A binder for this site on a bacterial DUF4911 domain-containing protein has to serve two kinds of chemistry at once. A strand offers backbone groups for hydrogen bonding, while the helix beside it presents a tryptophan and a valine among charged side chains. Our candidate is a 126-residue nanobody, numbered sequentially along its chain rather than by an antibody convention.

Target sequence: MVTYELVIDEPDIWFVQSVLDTADHICMVDKTTMAGPKGHMKVMLSEEAEEDFVYLVKKLWQSSSFTYGRI

Starting nanobody: QVQLVESGGGLVQAGDSLRLSCAASGRTDGIATMAWFRQAPGKEREFVAAIKWSDGSTYYADSVRGRFTISKDNAKNTVNLRMNSLKSEDTAIYYCAAAGFRDTRYIYDADDYFYWGQGTQVTVSS

Modelled complex:
């Protein structure tokens, strides 16, 4: 089991959440904690799904403002 | 949605120093890593140096370690590359790159960077 953290500008959280929720065969959003203008979104996935998840996140990154990394 | 603009390239003699700058504009809040790559004629693009925004950690290719210094200016969204003791082998187009990854695993591979500048020529004559 692998966990990623996305740090997302508040206005973009709904869109990122929606895309990841649709990709429920790849990952599951666990929790989003607000810290000022940023949401810290925890995303859980199997090790087998990590490659697909990173590909999806790279596509999202082109259209939304966030950083990402495995924790 | 991110624009990167390099500056500071030029023609210098071996042993000289040069400072490159890369200014990022647009939706820069998504940048977690910035890097310099270079490409000499007839060669593949190679990693030079990178800096992580979160903790300021720096990473260097072995060929430039000890001679080049990467730094960042958070107030200006600018990354600099100070190049000392330049050699003819350093002649290349230098490209600034940016990505949203925080993981060290992705630092060295150009394919993991999505935004690129236009490049600035550095020519070192002997």
């Amino acid at each position: 089991m692998v966990t990623y953290e996305l740090v997302i500008d508040e206005p973009d959280i709904w869109f990122v959440q929606s895309v990841l929720d649709t990709a429920d065969h790849i990952c599951m959003v666990d929790k989003t904690t607000m810290a000022g203008p940023k949401g810290h979104m925890k995303v859980m996935l199997s090790e087998e799904a990590e490659e697909d998840f990173v590909y999806l996140v790279k596509k999202l990154w082109q259209s939304s403002s966030f950083t990402y990394g495995r924790i | 949605q991110v624009q990167l603009v390099e500056s500071g390239g030029g023609l210098v003699q071996a042993g000289d120093s040069l400072r490159l700058s890369c200014a990022a504009s647009g939706r820069t809040d998504g940048i977690a890593t910035m890097a310099w790559f270079r490409q000499a004629p007839g060669k593949e693009r190679e990693f030079v140096a990178a800096i992580k925004w979160s903790d300021g950690s720096t990473y260097y290719a072995d060929s430039v370690r000890g001679r080049f210094t990467i730094s960042k200016d958070n107030a200006k969204n600018t990354v600099n590359l100070r190049m000392n003791s330049l050699k003819s082998e350093d002649t290349a187009i230098y490209y600034c790159a940016a990505a949203g990854f925080r993981d060290t695993r992705y630092i060295y591979d150009a394919d993991d960077y999505f935004y690129w500048g236009q490049g600035t020529q550095v020519t070192v004559s002997s």

All structures and binding effects here are computed predictions, not measurements.

At the start, the nanobody's CDR3 loop pairs the backbones of Gly100 and Arg102 with target Tyr68, and rests Phe114 and Tyr115 against target Trp61. In CDR1, Arg27 forms a salt bridge with target Asp12. Each mutant is compared with the template, the best design so far.

The first mutant, I31H+G100R, ranks lower than the starting design. Ile31 in CDR1 only grazes target Trp61 and Thr67, whereas Gly100 bonds to the backbone of target Tyr68. A long arginine may be hard to fit where two backbones meet, but the mutant cannot be placed reliably, and either replacement could be responsible.

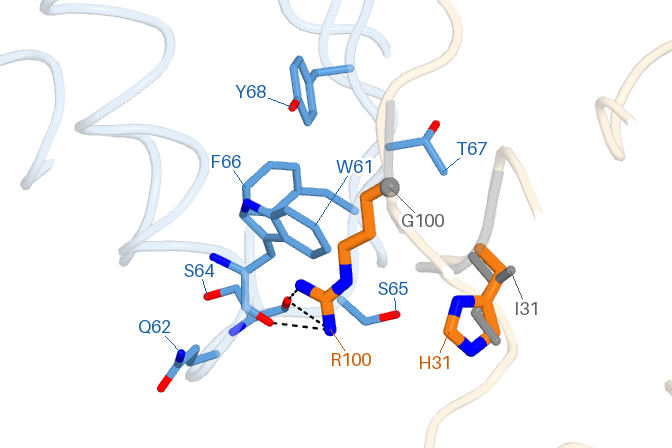
G100R and I31H near target Trp61, Thr67 and Tyr68, with old side chains in gray, new ones in orange and target residues in blue. Here and below, any dashes link polar atoms that lie close in one sampled model; only those that persist from model to model count as bonds in the text.

D29E+D112S is expected to be a weaker binder. In CDR1, Asp29 sits near the like charge of target Asp9, and glutamate keeps that charge. In CDR3, serine cannot reproduce the salt bridge from Asp112 to target Lys58. The new arrangement is uncertain, but the pair plausibly gives up an attraction without relieving a repulsion.

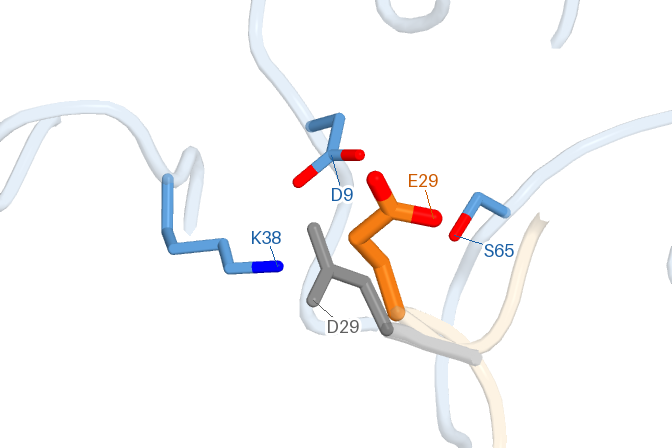
D29E laid onto the earlier design's pose, beside target Asp9, Lys38 and Ser65.

R102F scores about level with the template and is not kept. Arg102 forms a salt bridge with target Glu5, hydrogen-bonds to target Thr67 and lies against the strand. A phenylalanine side chain can make neither polar contact. With no dependable model of the mutant complex, the tie goes unexplained.

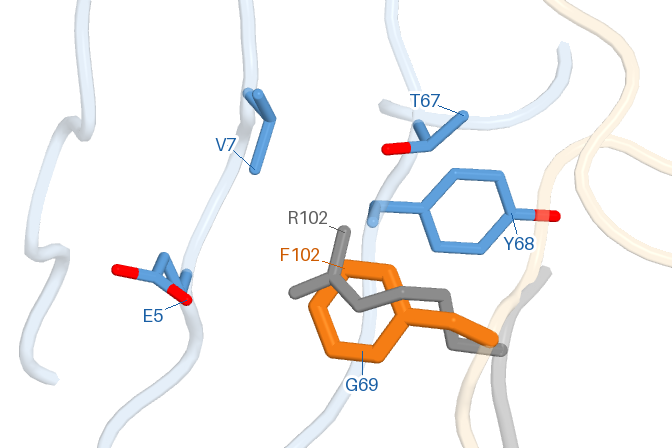
R102F with target Glu5, Val7, Thr67 and Tyr68.

G30P+R105H is predicted to be deleterious. The backbone of Gly30 hydrogen-bonds to target Trp61 and Ser65, an arrangement that proline, rigid and lacking an amide hydrogen, could disturb. Arg105 in CDR3 bonds to target Tyr4 and pairs with target Glu50, a salt bridge that a mostly neutral histidine would struggle to keep. Both explanations are tentative, since the mutant's position is unresolved.

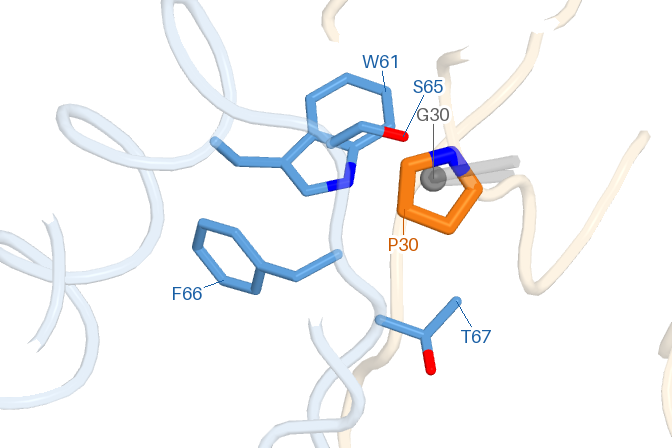
G30P overlaid on the earlier design's pose, with target Trp61, Ser65 and Thr67.

D29S+Y115F scores above the starting design and becomes the template. Where Asp29 faced a like charge, Ser29 hydrogen-bonds to target Asp9 and Ser65. Phe115 lies against target Trp61 just as the tyrosine did, and binder Tyr106 gains contact with target Val54. Turning a repulsion into hydrogen bonds is the likeliest source of the gain, although the two replacements are not tested separately.

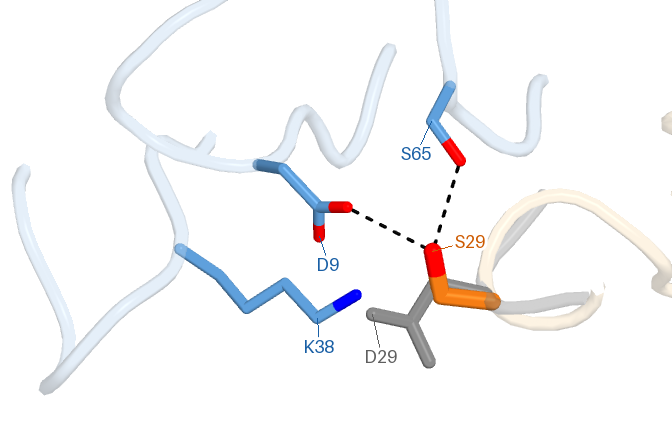
D29S beside target Asp9, Lys38 and Ser65.

S29R+D103G ranks far lower than this new template. Arginine might look like a natural partner for target Asp9, but it is much longer than the serine already bonded there. Meanwhile, glycine removes the side chain of Asp103 in CDR3, which touches target Gly69 and Arg70 and hydrogen-bonds to the latter's backbone. No trustworthy structure emerges to apportion the loss.

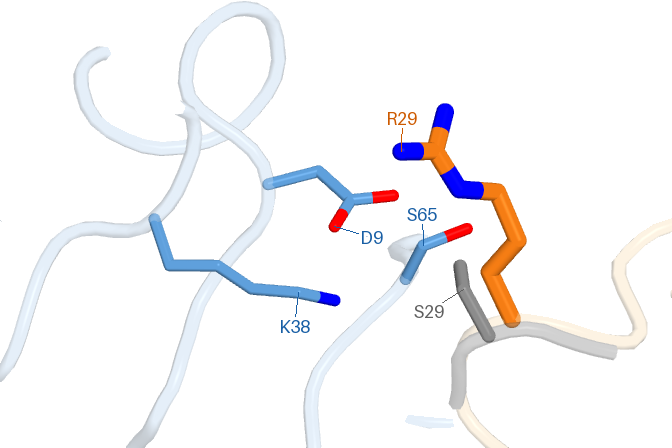
S29R with target Asp9, Lys38 and Ser65.

G100A+R102A is expected to be a much weaker binder. Both positions pair with the backbone of target Tyr68. Alanine could in principle keep those bonds, but at 102 it cannot supply arginine's side-chain contacts with target Glu5 and Thr67. The mutant's placement is unclear, and the earlier tie for R102F suggests that lost charge alone is not the answer. Lost bulk at 102 or the added methyl at 100 may matter.

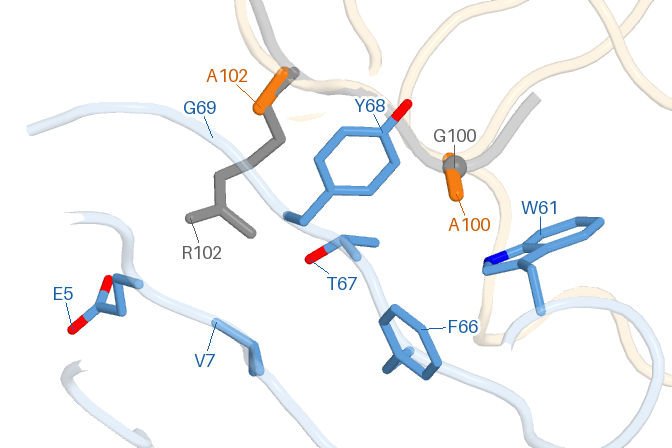
R102A and G100A among target Glu5, Trp61, Thr67 and Tyr68.

D109T is predicted to be neutral, so the template stands. Neither aspartate nor threonine makes lasting contact with the target from this part of CDR3, which probably explains why removing the charge matters so little.

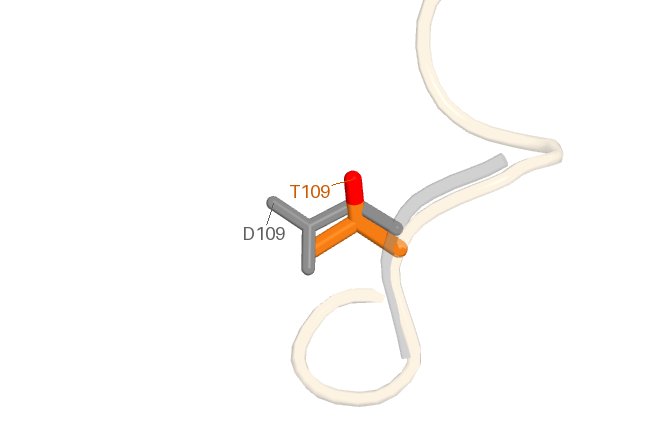
D109T, with no target residue close enough to be drawn.

With Y106R, the ranking stays about the same, and Tyr106 remains. Tyrosine at this CDR3 position hydrogen-bonds to target Tyr4 and leans on target Val54. Arginine, which also has a polar tip on a hydrocarbon stem, does both jobs in what appears to be an even trade.

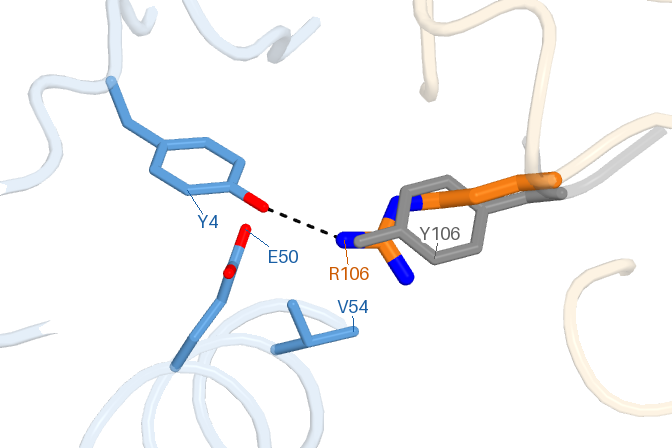
Y106R near target Tyr4, Glu50 and Val54.

D111Q scores about the same as the template and is set aside. Old and new residues alike merely brush target Lys58, so this CDR3 side chain seems to have little to gain or lose.

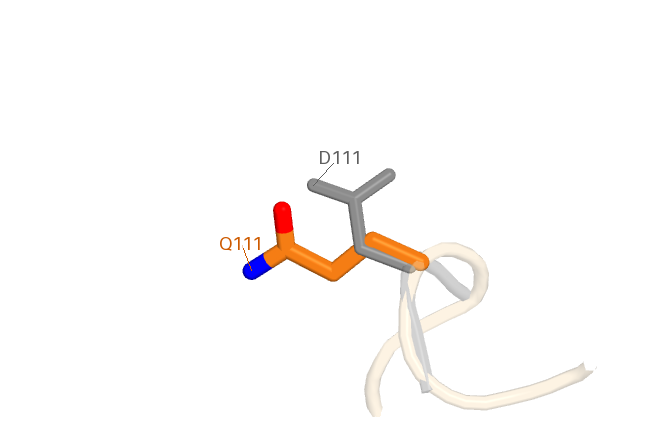
D111Q, with no target residue within drawing distance.

G100P is predicted to be beneficial and is carried forward. Proline keeps the backbone hydrogen bond with target Tyr68 and adds packing against target Trp61 and Tyr68. Binder Val2 also reaches Trp61, and binder Phe114 gains contact with target Val57 and Tyr68. This nonpolar contact apparently outweighs the losses: binder Ser29 and Gly30 let go of target Ser65, and binder Tyr106 leaves target Val54.

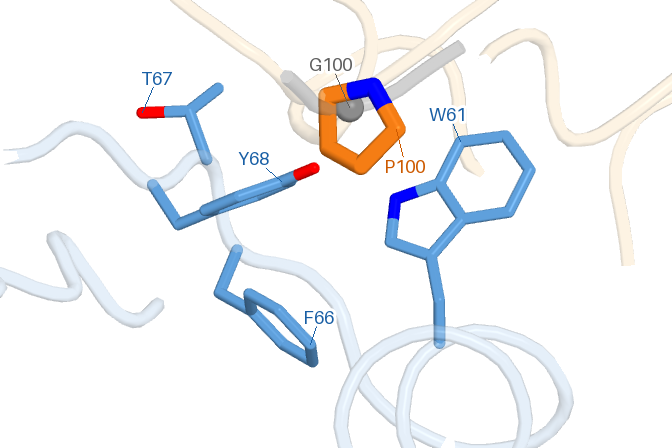
G100P beside target Trp61, Phe66, Thr67 and Tyr68.

S29Q scores far below the proline-bearing template. Ser29 hydrogen-bonds to target Asp9, whereas glutamine only skims target Asp9, Lys38, Ser65 and Thr67. Both side chains are neutral and polar, so this single replacement suggests that length matters, with the shorter one holding its donor where the target can use it.

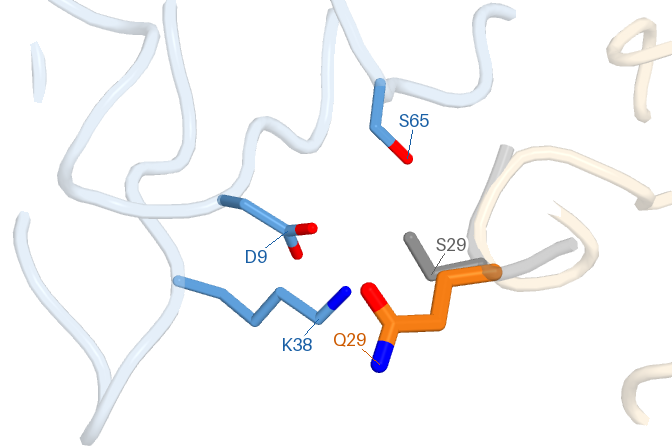
S29Q near target Asp9, Lys38 and Ser65.

D103Y is predicted to be strongly deleterious. Asp103 fits against target Gly69 and hydrogen-bonds to the backbone of target Arg70, a role that a bulky ring may be unable to fill. The mutant complex is too uncertain to confirm this, but the poor showing of the earlier pair containing D103G is also consistent with a need for a compact acceptor.

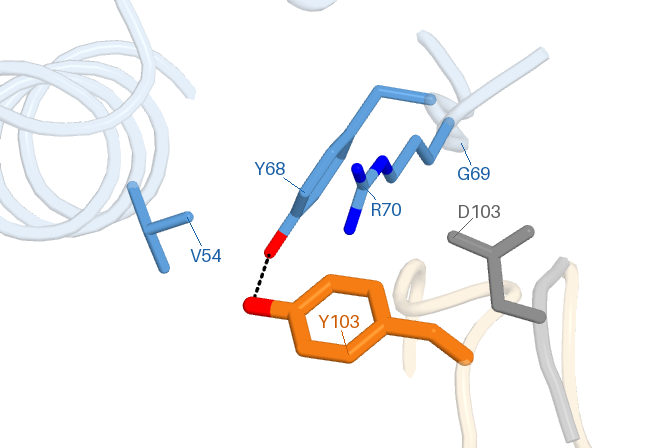
D103Y with target Val54, Tyr68, Gly69 and Arg70.

Y106R+F114V is expected to be a much stronger binder, and both replacements enter the template. Arg106 keeps the hydrogen bond to target Tyr4, adds a salt bridge with target Glu50 and restores contact with target Val54. Val114 gives up the phenylalanine's contacts with target Val57 and Tyr68 but stays against target Lys58 and Trp61. Elsewhere in the binder, Ser29 and Gly30 regain their bonds to target Ser65, and Ile31 settles on target Trp61 as Val2 leaves it.

Y106R alone was neutral, but that template had Gly100, so the gain cannot simply be assigned to valine. Perhaps a smaller residue at 114 lets the loops sit where Arg106 can use its charge.

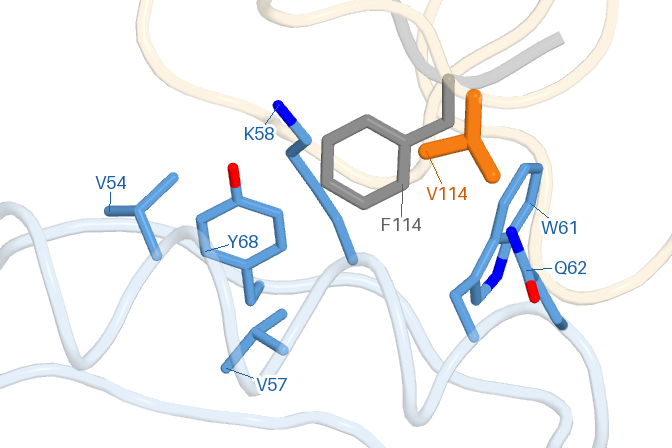
F114V among target Val57, Lys58, Trp61, Gln62 and Tyr68.

P100G, a return to the original residue, ranks higher and is adopted. Glycine loses proline's packing on target Trp61 and Tyr68 while preserving the backbone bond. Binder Arg106 gains a second salt bridge, to target Glu51, binder Asp112 pairs with target Lys58, and binder Val114 reaches target Gln62, though binder Asp103 no longer rests against target Arg70.

The preference at 100 has therefore reversed. Proline's packing seems useful alongside Tyr106 and Phe114, whereas with Arg106 and Val114, glycine's flexibility may help the loop engage the target's helix.

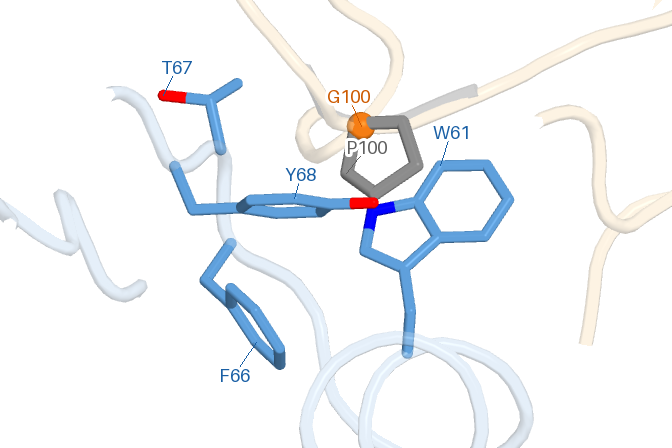
P100G next to target Trp61, Phe66, Thr67 and Tyr68.

For I31L+G100S, the predicted effect is neutral, and the template is unchanged. Leu31 touches target Trp61 as isoleucine does, and Ser100 keeps the backbone bond while adding contact with target Trp61 and Tyr68. Binder Gln1, Val2 and Asp103 gain contacts with target Gln62, Trp61 and Arg70, respectively. However, binder Gly30 loses its bond to target Trp61 and binder Val114 leaves target Gln62, so the changes may cancel.

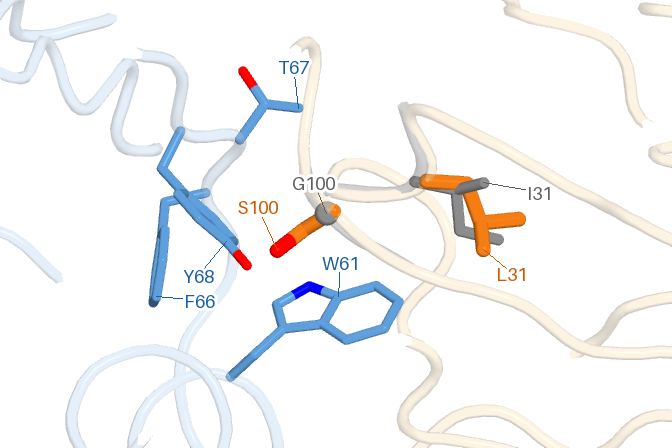
G100S and I31L with target Trp61, Phe66, Thr67 and Tyr68.

The best design overall is D29S+Y106R+F114V+Y115F, which ranks far higher than the start and has a confidently modelled interface.

Final sequence: QVQLVESGGGLVQAGDSLRLSCAASGRTSGIATMAWFRQAPGKEREFVAAIKWSDGSTYYADSVRGRFTISKDNAKNTVNLRMNSLKSEDTAIYYCAAAGFRDTRRIYDADDYVFWGQGTQVTVSS

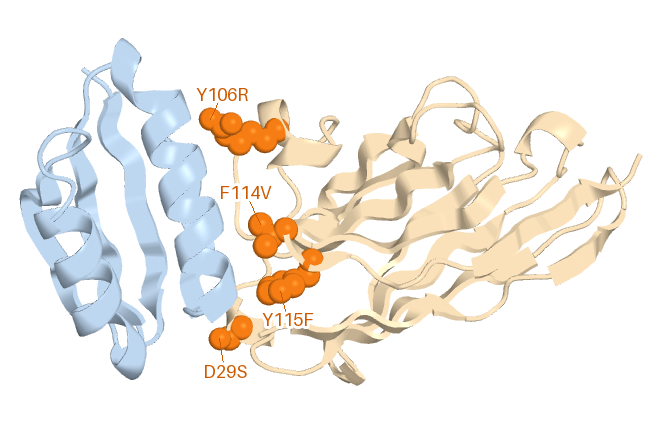
The whole final complex, with the target in pale blue, the binder in pale orange and side chains that differ from the start as orange spheres.

Along the target's strand, the predictions favor a binder that pairs its backbone with target Tyr68 through positions 100 and 102. Glycine suits 100 in the final setting, serine is tolerated alongside Leu31, and proline's value depends on the rest of the loop. Arg102 supplies contacts with target Glu5 and Thr67, although phenylalanine ties with it in the starting design, and Asp103 holds the backbone of target Arg70. In CDR1, the preferred arrangement is a small hydrogen-bonding serine at 29 facing target Asp9, with Gly30 beside it and Arg27 paired with target Asp12.

Along the helix, they favor complementary charges, with binder Arg105 and Arg106 at the target's Glu50 and Glu51 patch and binder Asp112 at target Lys58. Nonpolar binder residues at 31, 114 and 115 surround target Trp61, with valine preferred at 114 when it comes with Arg106. Binder positions 109 and 111 appear more forgiving. The clearest things to avoid are a longer side chain at 29 and a bulky ring at 103, followed, on the evidence of paired replacements only, by proline at 30, arginine at 100, alanines at 100 and 102 together, and loss of the acid at 103 or 112.